A series of nanobody variants against Sm protein F

The target is eukaryotic Sm protein F: MSLTIKNPKQLLQELTGKSVAVKLKWGMEYRGVLKSFDNYMNFQLLNTEEYIDGVSQGNLGECLIRAHMP

The starting nanobody, numbered sequentially rather than by an antibody scheme, is: QLQLVETGGGLVKPGGSLRLSCVVSGFTSDNYMSAWVRQAPGKELEWVSSISGRSGDTYYEDSVKGRFTISTDNAKNTLYLQMSSLKPEDTAVYYCARFDVGEIPVIYWGQGTQVTVSS

This is the structural model for those sequences.
Amino acid sequence: MSLTIKNPKQLLQELTGKSVAVKLKWGMEYRGVLKSFDNYMNFQLLNTEEYIDGVSQGNLGECLIRAHMP
Amino acid sequence: QLQLVETGGGLVKPGGSLRLSCVVSGFTSDNYMSAWVRQAPGKELEWVSSISGRSGDTYYEDSVKGRFTISTDNAKNTLYLQMSSLKPEDTAVYYCARFDVGEIPVIYWGQGTQVTVSS
């Protein structure tokens, strides 16, 4: 996959429906299918697996991730 | 783990200048996009500028073209946003973001730095 620089919103639109990882501060990571995103940096993920410091904490199903907040 | 730390925000009068820095630490590749994003009080996120790590190609939102310049210093692993001719509407929290490309795309997000443009 090659990243062509465009509007970052356009990049997120291209990722919708695909598996992504969202890494937050403090070692939290969420892996799932990007269902949607909004203009407040909220990401709705499907089949979401939570990782803390690389260790799986389980599957959360569908959840909302606030990428800029703990 | 890759980490992003923003600095350089502050209070500045209209017409002034600021340079924001985002220090990137940790293991990285060259197949990524870095971006500055801002959010004014009560408003939606606005994508300000982006730069490709591999090609150096840049993008600017129309409202900042000619006033803001995105750049990198690879020796210091630092992303910059040079802001000039600042206006009150530029008041926002500015976030550094990074999108790494790989088997699964990874999105990294900083904590933000406050920029206030006021008389």

Every structure and binding outcome here is computed, and none comes from a measurement.

Trial 1 makes the replacement D57E in CDR2, giving a binder predicted to be comparable to the starting design. Neither aspartate nor the longer glutamate keeps a steady hold on the target. A hydrogen bond appears between binder S50 and the backbone of target K6, with no evident benefit. The starting design remains the incumbent, the best design so far and the one on which the next trial is built.

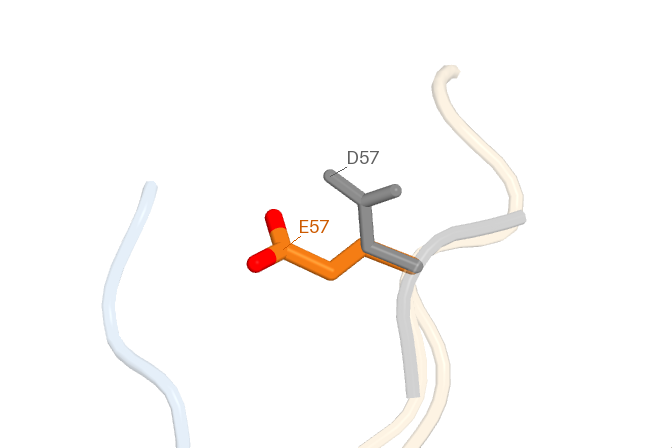
D57E is shown with the old side chain in gray and the new one in orange, and no target residue (blue in other close-ups) is near enough to draw. Throughout, dashed lines are the polar contacts of just the one model drawn; only those that persist from model to model count as bonds in the text.

Trial 2 makes M33L in CDR1, and relative to the incumbent it probably binds the same. Methionine rests against target I5 and P8, whereas leucine meets P8 and L11. One hydrophobic contact seems to substitute for another, and small gains elsewhere, such as binder W47 reaching target M41, do not tip the balance. M33 stays.

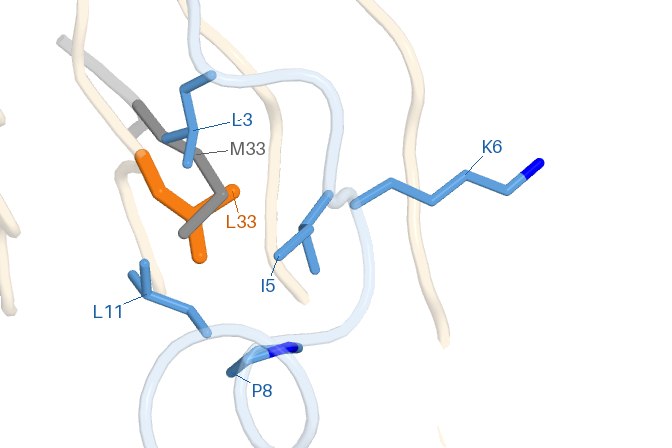
M33L is shown with target L3, I5, K6, P8 and L11.

Trial 3 makes S50L/I107Y, in CDR2 and CDR3, and the predicted effect is weaker binding. In the incumbent, S50 grazes target I5 and K6, while I107 leans on target F43 and forms backbone hydrogen bonds with target A21 and K23. The variant cannot be placed reliably on the target. Either larger side chain could crowd the interface, but their effects cannot be separated, and both are dropped.

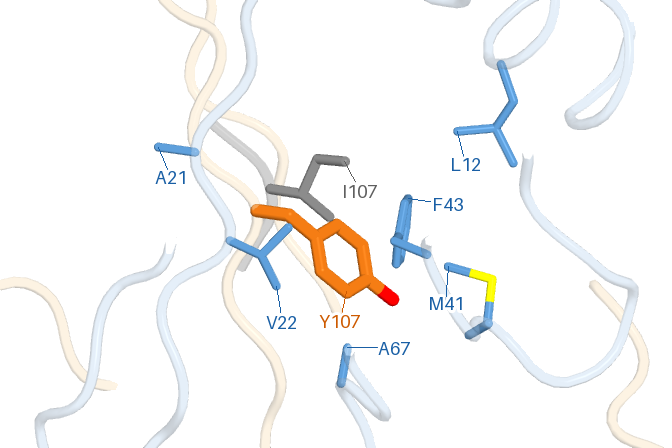
I107Y is shown with target L12, A21, V22, M41, F43 and A67.

Trial 4 makes V106I in CDR3, and this binder is predicted to match the incumbent. Valine and isoleucine both lie against A21 and K23 on a target strand. Both are beta-branched residues suited to an extended backbone, and the added carbon finds no new partner. V106 stays.

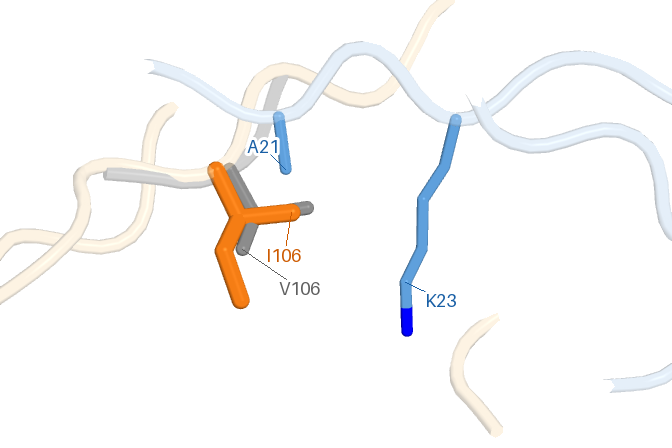
V106I is shown with target A21 and K23.

Trial 5 makes Y32R in CDR1, which is expected to bind about as well as the incumbent. Tyrosine only brushes target L3, and arginine has no lasting contact. Exchanging an aromatic ring for a positive charge with so little effect suggests that this position is peripheral. Y32 stays.

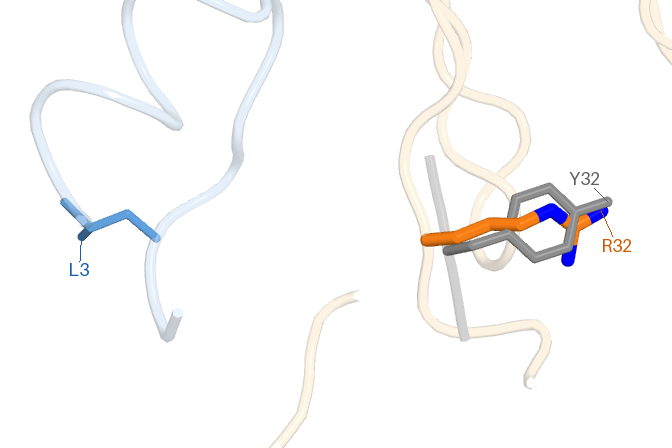
Y32R is shown with target L3.

Trial 6 makes I51F/Y108Q, in CDR2 and CDR3, and the predicted effect is stronger binding. Binder position 51 has no steady target contact before or after, and glutamine at 108 lies against target K23 as tyrosine did. Binder S50 gains its hydrogen bond to the target K6 backbone, while binder V106 loses touch with target A21. That bond also appears in neutral trials, so the contacts do not explain the gain, and neither replacement can take the credit alone. Both enter the new incumbent.

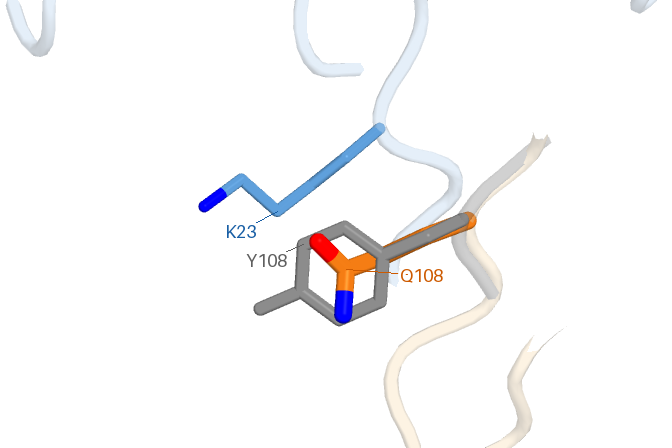
Y108Q is shown with target K23.

Trial 7 makes I107L in CDR3, giving a binder computed to be on a par with the incumbent. Leucine preserves the backbone hydrogen bonds to target A21 and K23 and the contact with target F43. It gives up target V22, while binder W109 picks up F43. The site appears to accept another aliphatic side chain of the same size, but I107 stays.

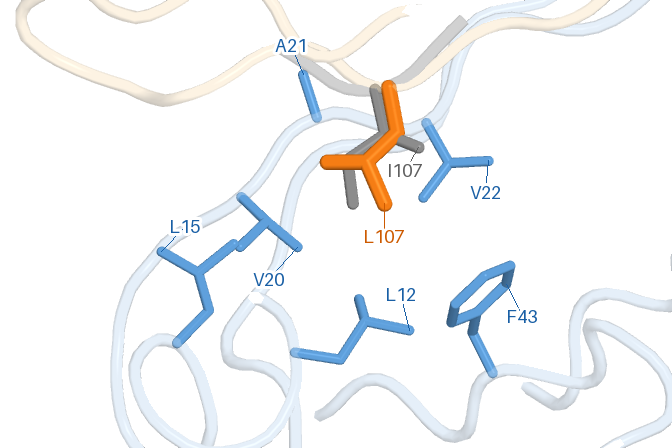
I107L is shown with target L12, L15, V20, A21, V22 and F43.

Trial 8 makes P105I in CDR3, and against the incumbent its predicted binding is about the same. Like proline, isoleucine touches target L15 and pairs its backbone with target A21. It also reaches target M1, and neighbouring binder I104 adds target S19 and A21. The proline ring seems dispensable, yet more contacts need not make a better design. P105 stays.

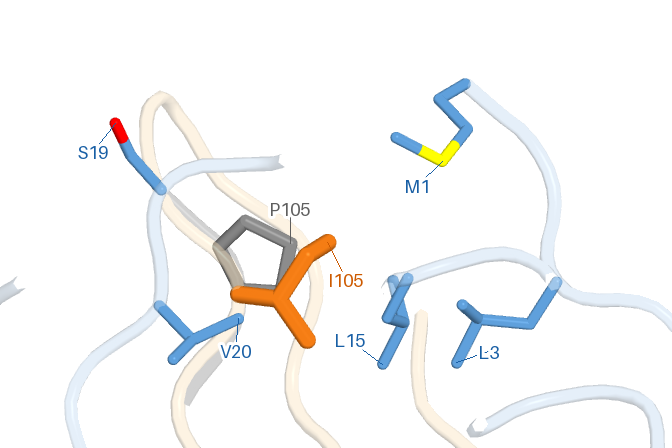
P105I is shown with target M1, L3, L15, S19 and V20.

Trial 9 makes I107D/Q108Y in CDR3, and the expected effect is far weaker binding. The incumbent sets I107 against target V22 and F43 and Q108 against target K23, but the variant has no dependable bound arrangement. Tyrosine at 108 was compatible with the starting interface, so suspicion falls on aspartate, whose charge is costly to bury among hydrophobic groups. The pair alone cannot establish that, and both are discarded.

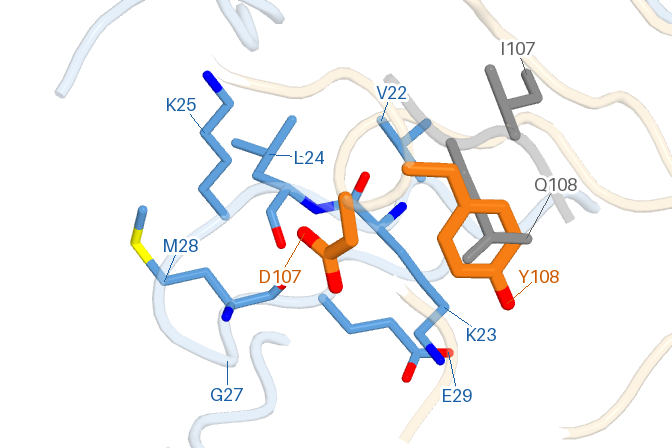
I107D/Q108Y is laid onto the incumbent's pose, with target V22, K23, L24, K25, G27, M28 and E29.

Trial 10 makes T58D in CDR2, and this binder is predicted to be comparable to the incumbent. Neither threonine nor aspartate engages the target consistently. A new negative charge is presumably harmless here because it need not be buried at the interface. T58 stays.

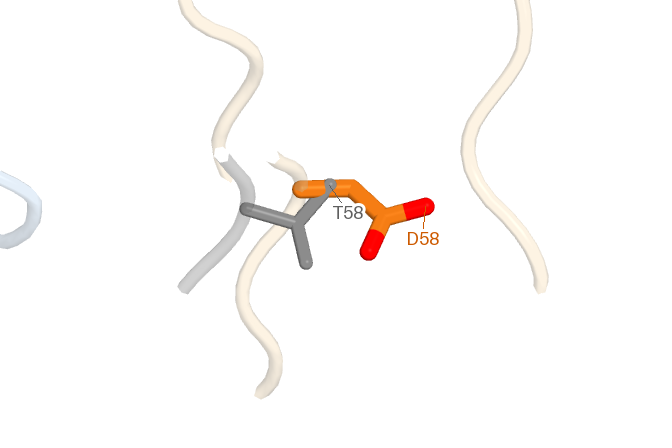
T58D is shown with no target residue near enough to draw.

Trial 11 makes Y59F in CDR2, which is modelled to bind much as the incumbent does. Both rings rest against K6 in the target's N-terminal loop. Phenylalanine lacks only the hydroxyl of tyrosine, so the ring probably supplies the useful contact. The replacement is not kept.

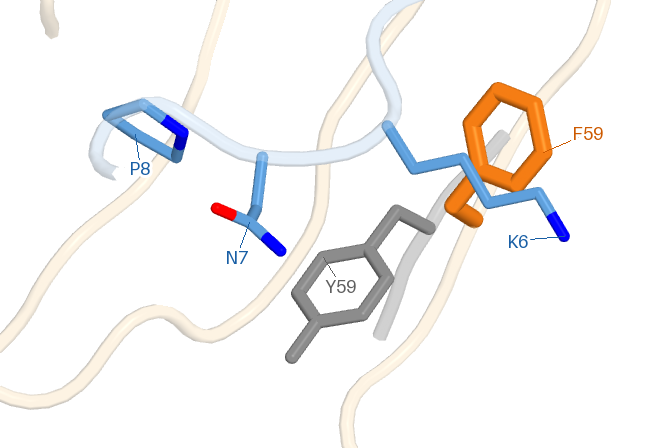
Y59F is shown with target K6, N7 and P8.

Trial 12 makes I107E in CDR3, and binding is predicted to become far weaker. Isoleucine sits against target V22 and F43 with its backbone paired to the target strand, whereas the glutamate variant yields no trustworthy placement. This time the acidic replacement stands alone, which supports the inference that aspartate was the problem in trial 9. A carboxylate would have to shed water here and get little back from its nonpolar neighbours. I107 stays.

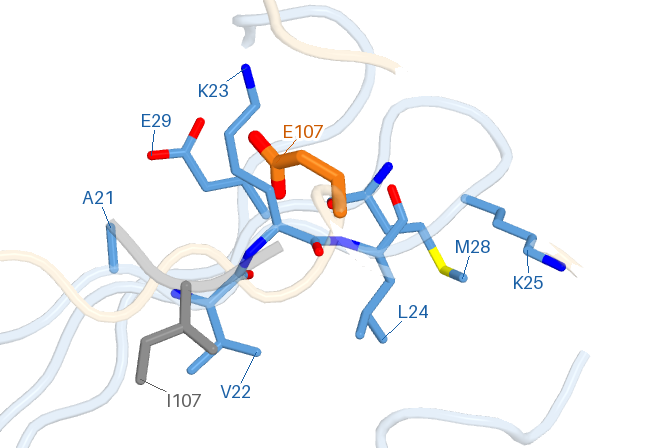
I107E is laid onto the incumbent's pose, with target A21, V22, K23, L24, K25, M28 and E29.

Trial 13 makes S52I in CDR2, giving a binder predicted to be stronger than the incumbent. Serine has no persistent target contact, and isoleucine just reaches target I5. A nonpolar side chain may better suit this hydrophobic stretch of the target's N-terminal loop, although so light a touch is only a partial explanation. S52I joins the incumbent.

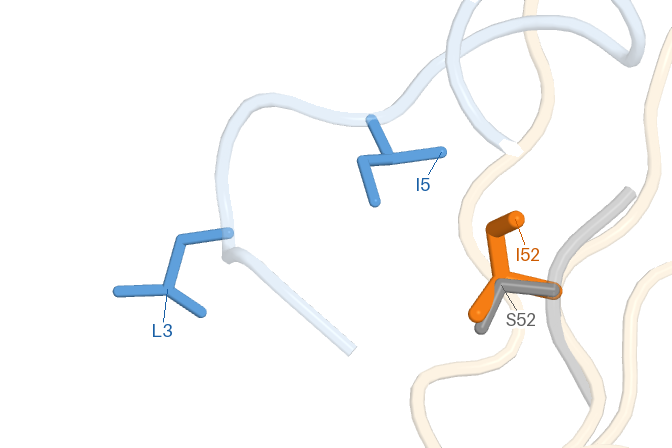
S52I is shown with target L3 and I5.

Trial 14 makes V106H in CDR3, and relative to the incumbent it is expected to bind the same. Valine contacts target K23, while histidine lies against target A21 and hydrogen-bonds to target E29. The new bond may only repay the lost packing and the displaced water. With isoleucine also tolerated, this position looks permissive, and V106 stays.

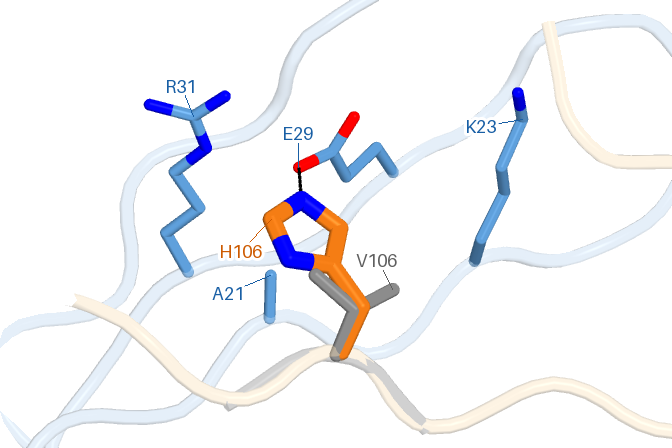
V106H is shown with target A21, K23, E29 and R31.

Trial 15 makes V101L in CDR3, and the computed effect is stronger binding. Valine touches M1 at the tip of the target chain, whereas the longer leucine reaches L11 on the target helix. Binder I104 also gains contact with target S19. A helix plausibly offers a firmer hydrophobic surface than a chain end does. V101L is carried forward.

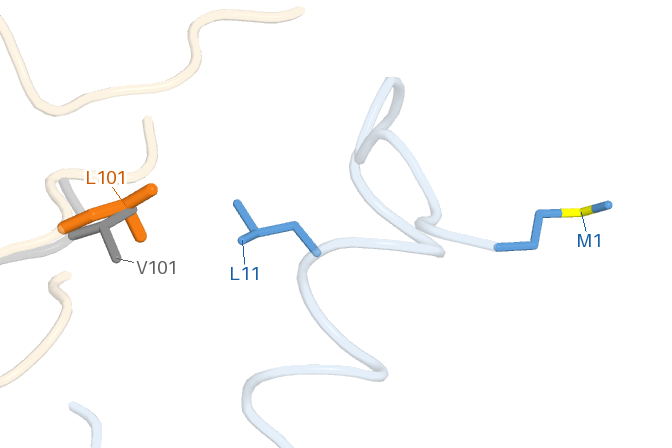
V101L is shown with target M1 and L11.

Trial 16 makes A35I in CDR1, giving a binder predicted to be weaker than the incumbent. Both side chains touch target P8, but contacts fall away elsewhere: binder L45 no longer rests on target N39, and binder I107 loses target V20 and V22. The extra bulk may act as a wedge where alanine already fits, loosening other parts of the interface. A35 stays.

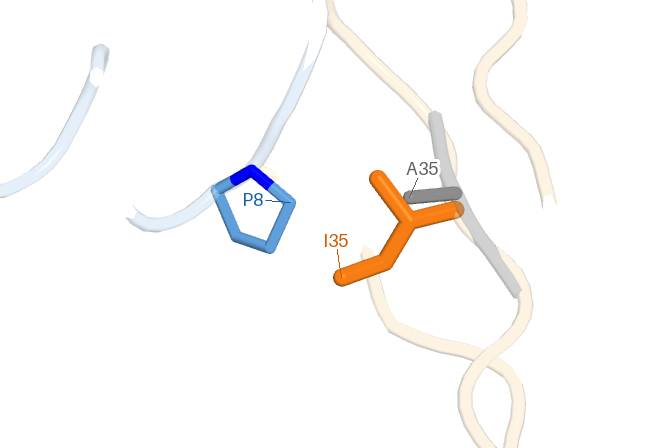
A35I is shown with target P8.

Trial 17 makes S50Q/I107Y, in CDR2 and CDR3, and it is expected to bind far worse than the incumbent. Glutamine touches target P8 but gives up serine's hydrogen bond to the target K6 backbone. Tyrosine keeps the strand pairing, loses target V20 and extends to target M41 and A67. The binder shifts, separating its A35 from target P8 and breaking the backbone hydrogen bond between its L45 and target N39. As in trial 3, excess bulk is a plausible cause, but neither position is tested alone. Both replacements are dropped.

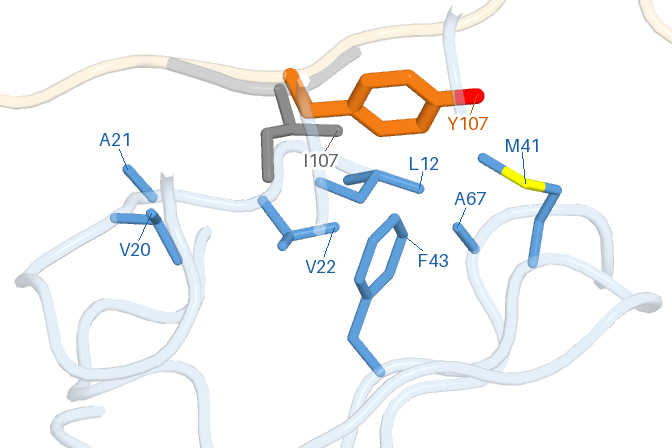
I107Y is shown with target L12, V20, A21, V22, M41, F43 and A67.

Trial 18 makes Y59W in CDR2, and binding is predicted to get stronger. Where tyrosine meets only target K6, tryptophan spans K6, N7 and P8. Other contacts rearrange, with binder S50 gaining target P8 and binder D57 gaining target K6, while binder M33 and W47 lose target N7. Since phenylalanine made no difference here, the benefit probably comes from the broader ring covering the junction of the target's loop and helix. Y59W joins the incumbent.

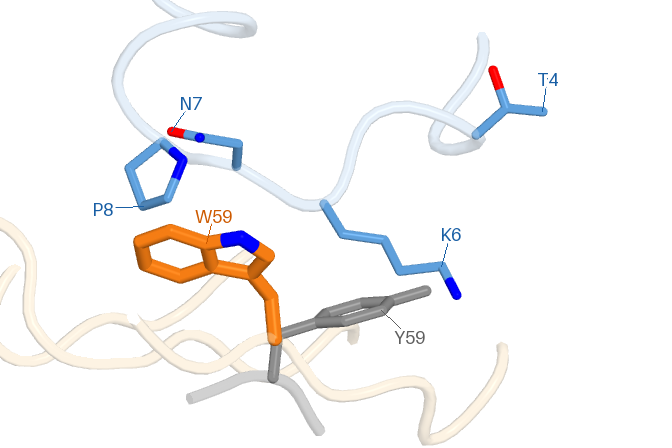
Y59W is shown with target T4, K6, N7 and P8.

Trial 19 makes I104V in CDR3, giving a binder predicted to be comparable to the incumbent. The shorter valine retains target V20 but lets go of target S19, and binder Q111 picks up target K25. The S19 contact appears to matter little, or its loss is offset. I104 stays.

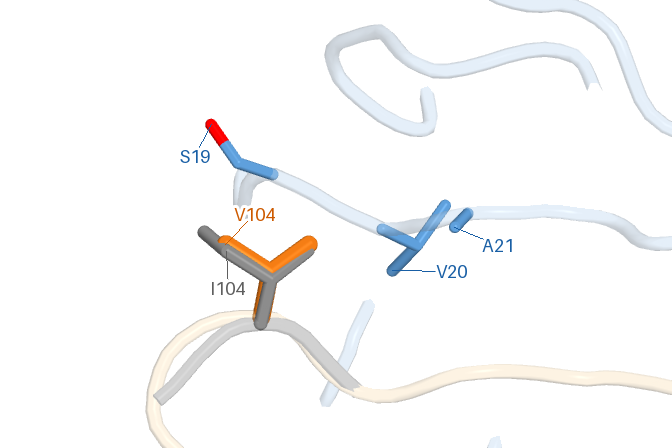
I104V is shown with target S19, V20 and A21.

The best design of the series carries I51F/S52I/Y59W/V101L/Y108Q. Its interface is modelled with confidence, and it is predicted to bind far better than the starting design.

Its sequence is: QLQLVETGGGLVKPGGSLRLSCVVSGFTSDNYMSAWVRQAPGKELEWVSSFIGRSGDTWYEDSVKGRFTISTDNAKNTLYLQMSSLKPEDTAVYYCARFDLGEIPVIQWGQGTQVTVSS

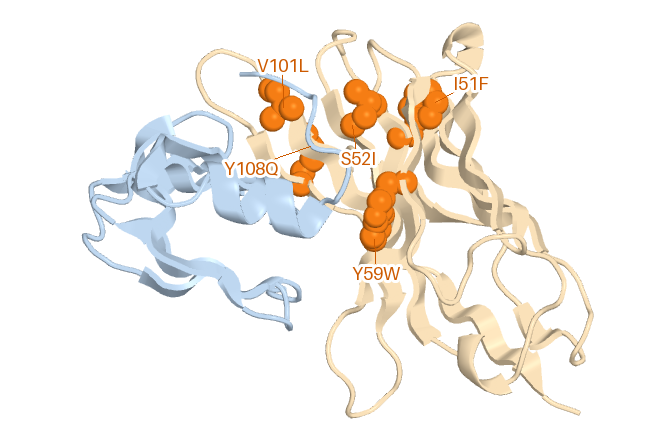
The whole final complex is shown with the target in pale blue, the binder in pale orange and the side chains that differ from the start as orange spheres.

Against this target, the predictions favor a CDR3 that pairs with a target strand, the backbones of binder positions 105 and 107 bonding to target A21 and, for 107, also to K23. Position 107 calls for a medium aliphatic side chain, isoleucine or leucine, facing target F43. The binder's framework extends this surface, with L45 against target N39, Y40 and M41, W47 against P8 and M41, and W109 against M41, F43 and A67, although none of these binder residues is varied.

Around the target's N-terminal loop and helix, the predictions favor more hydrophobic coverage from the binder: leucine at 101 joining F99 on target L11, isoleucine at 52 near target L3 and I5, and tryptophan at 59 across target K6 to P8. Binder F51 and Q108 are supported only as a pair. Binder positions 32, 33, 57, 58, 104, 105 and 106 accept the replacements tried without benefit.

The predictions argue against a negative charge at binder position 107, against enlarging 50 and 107 together, and against added bulk at 35. Close to target K6 and P8, they favor keeping the binder's small S50 and A35.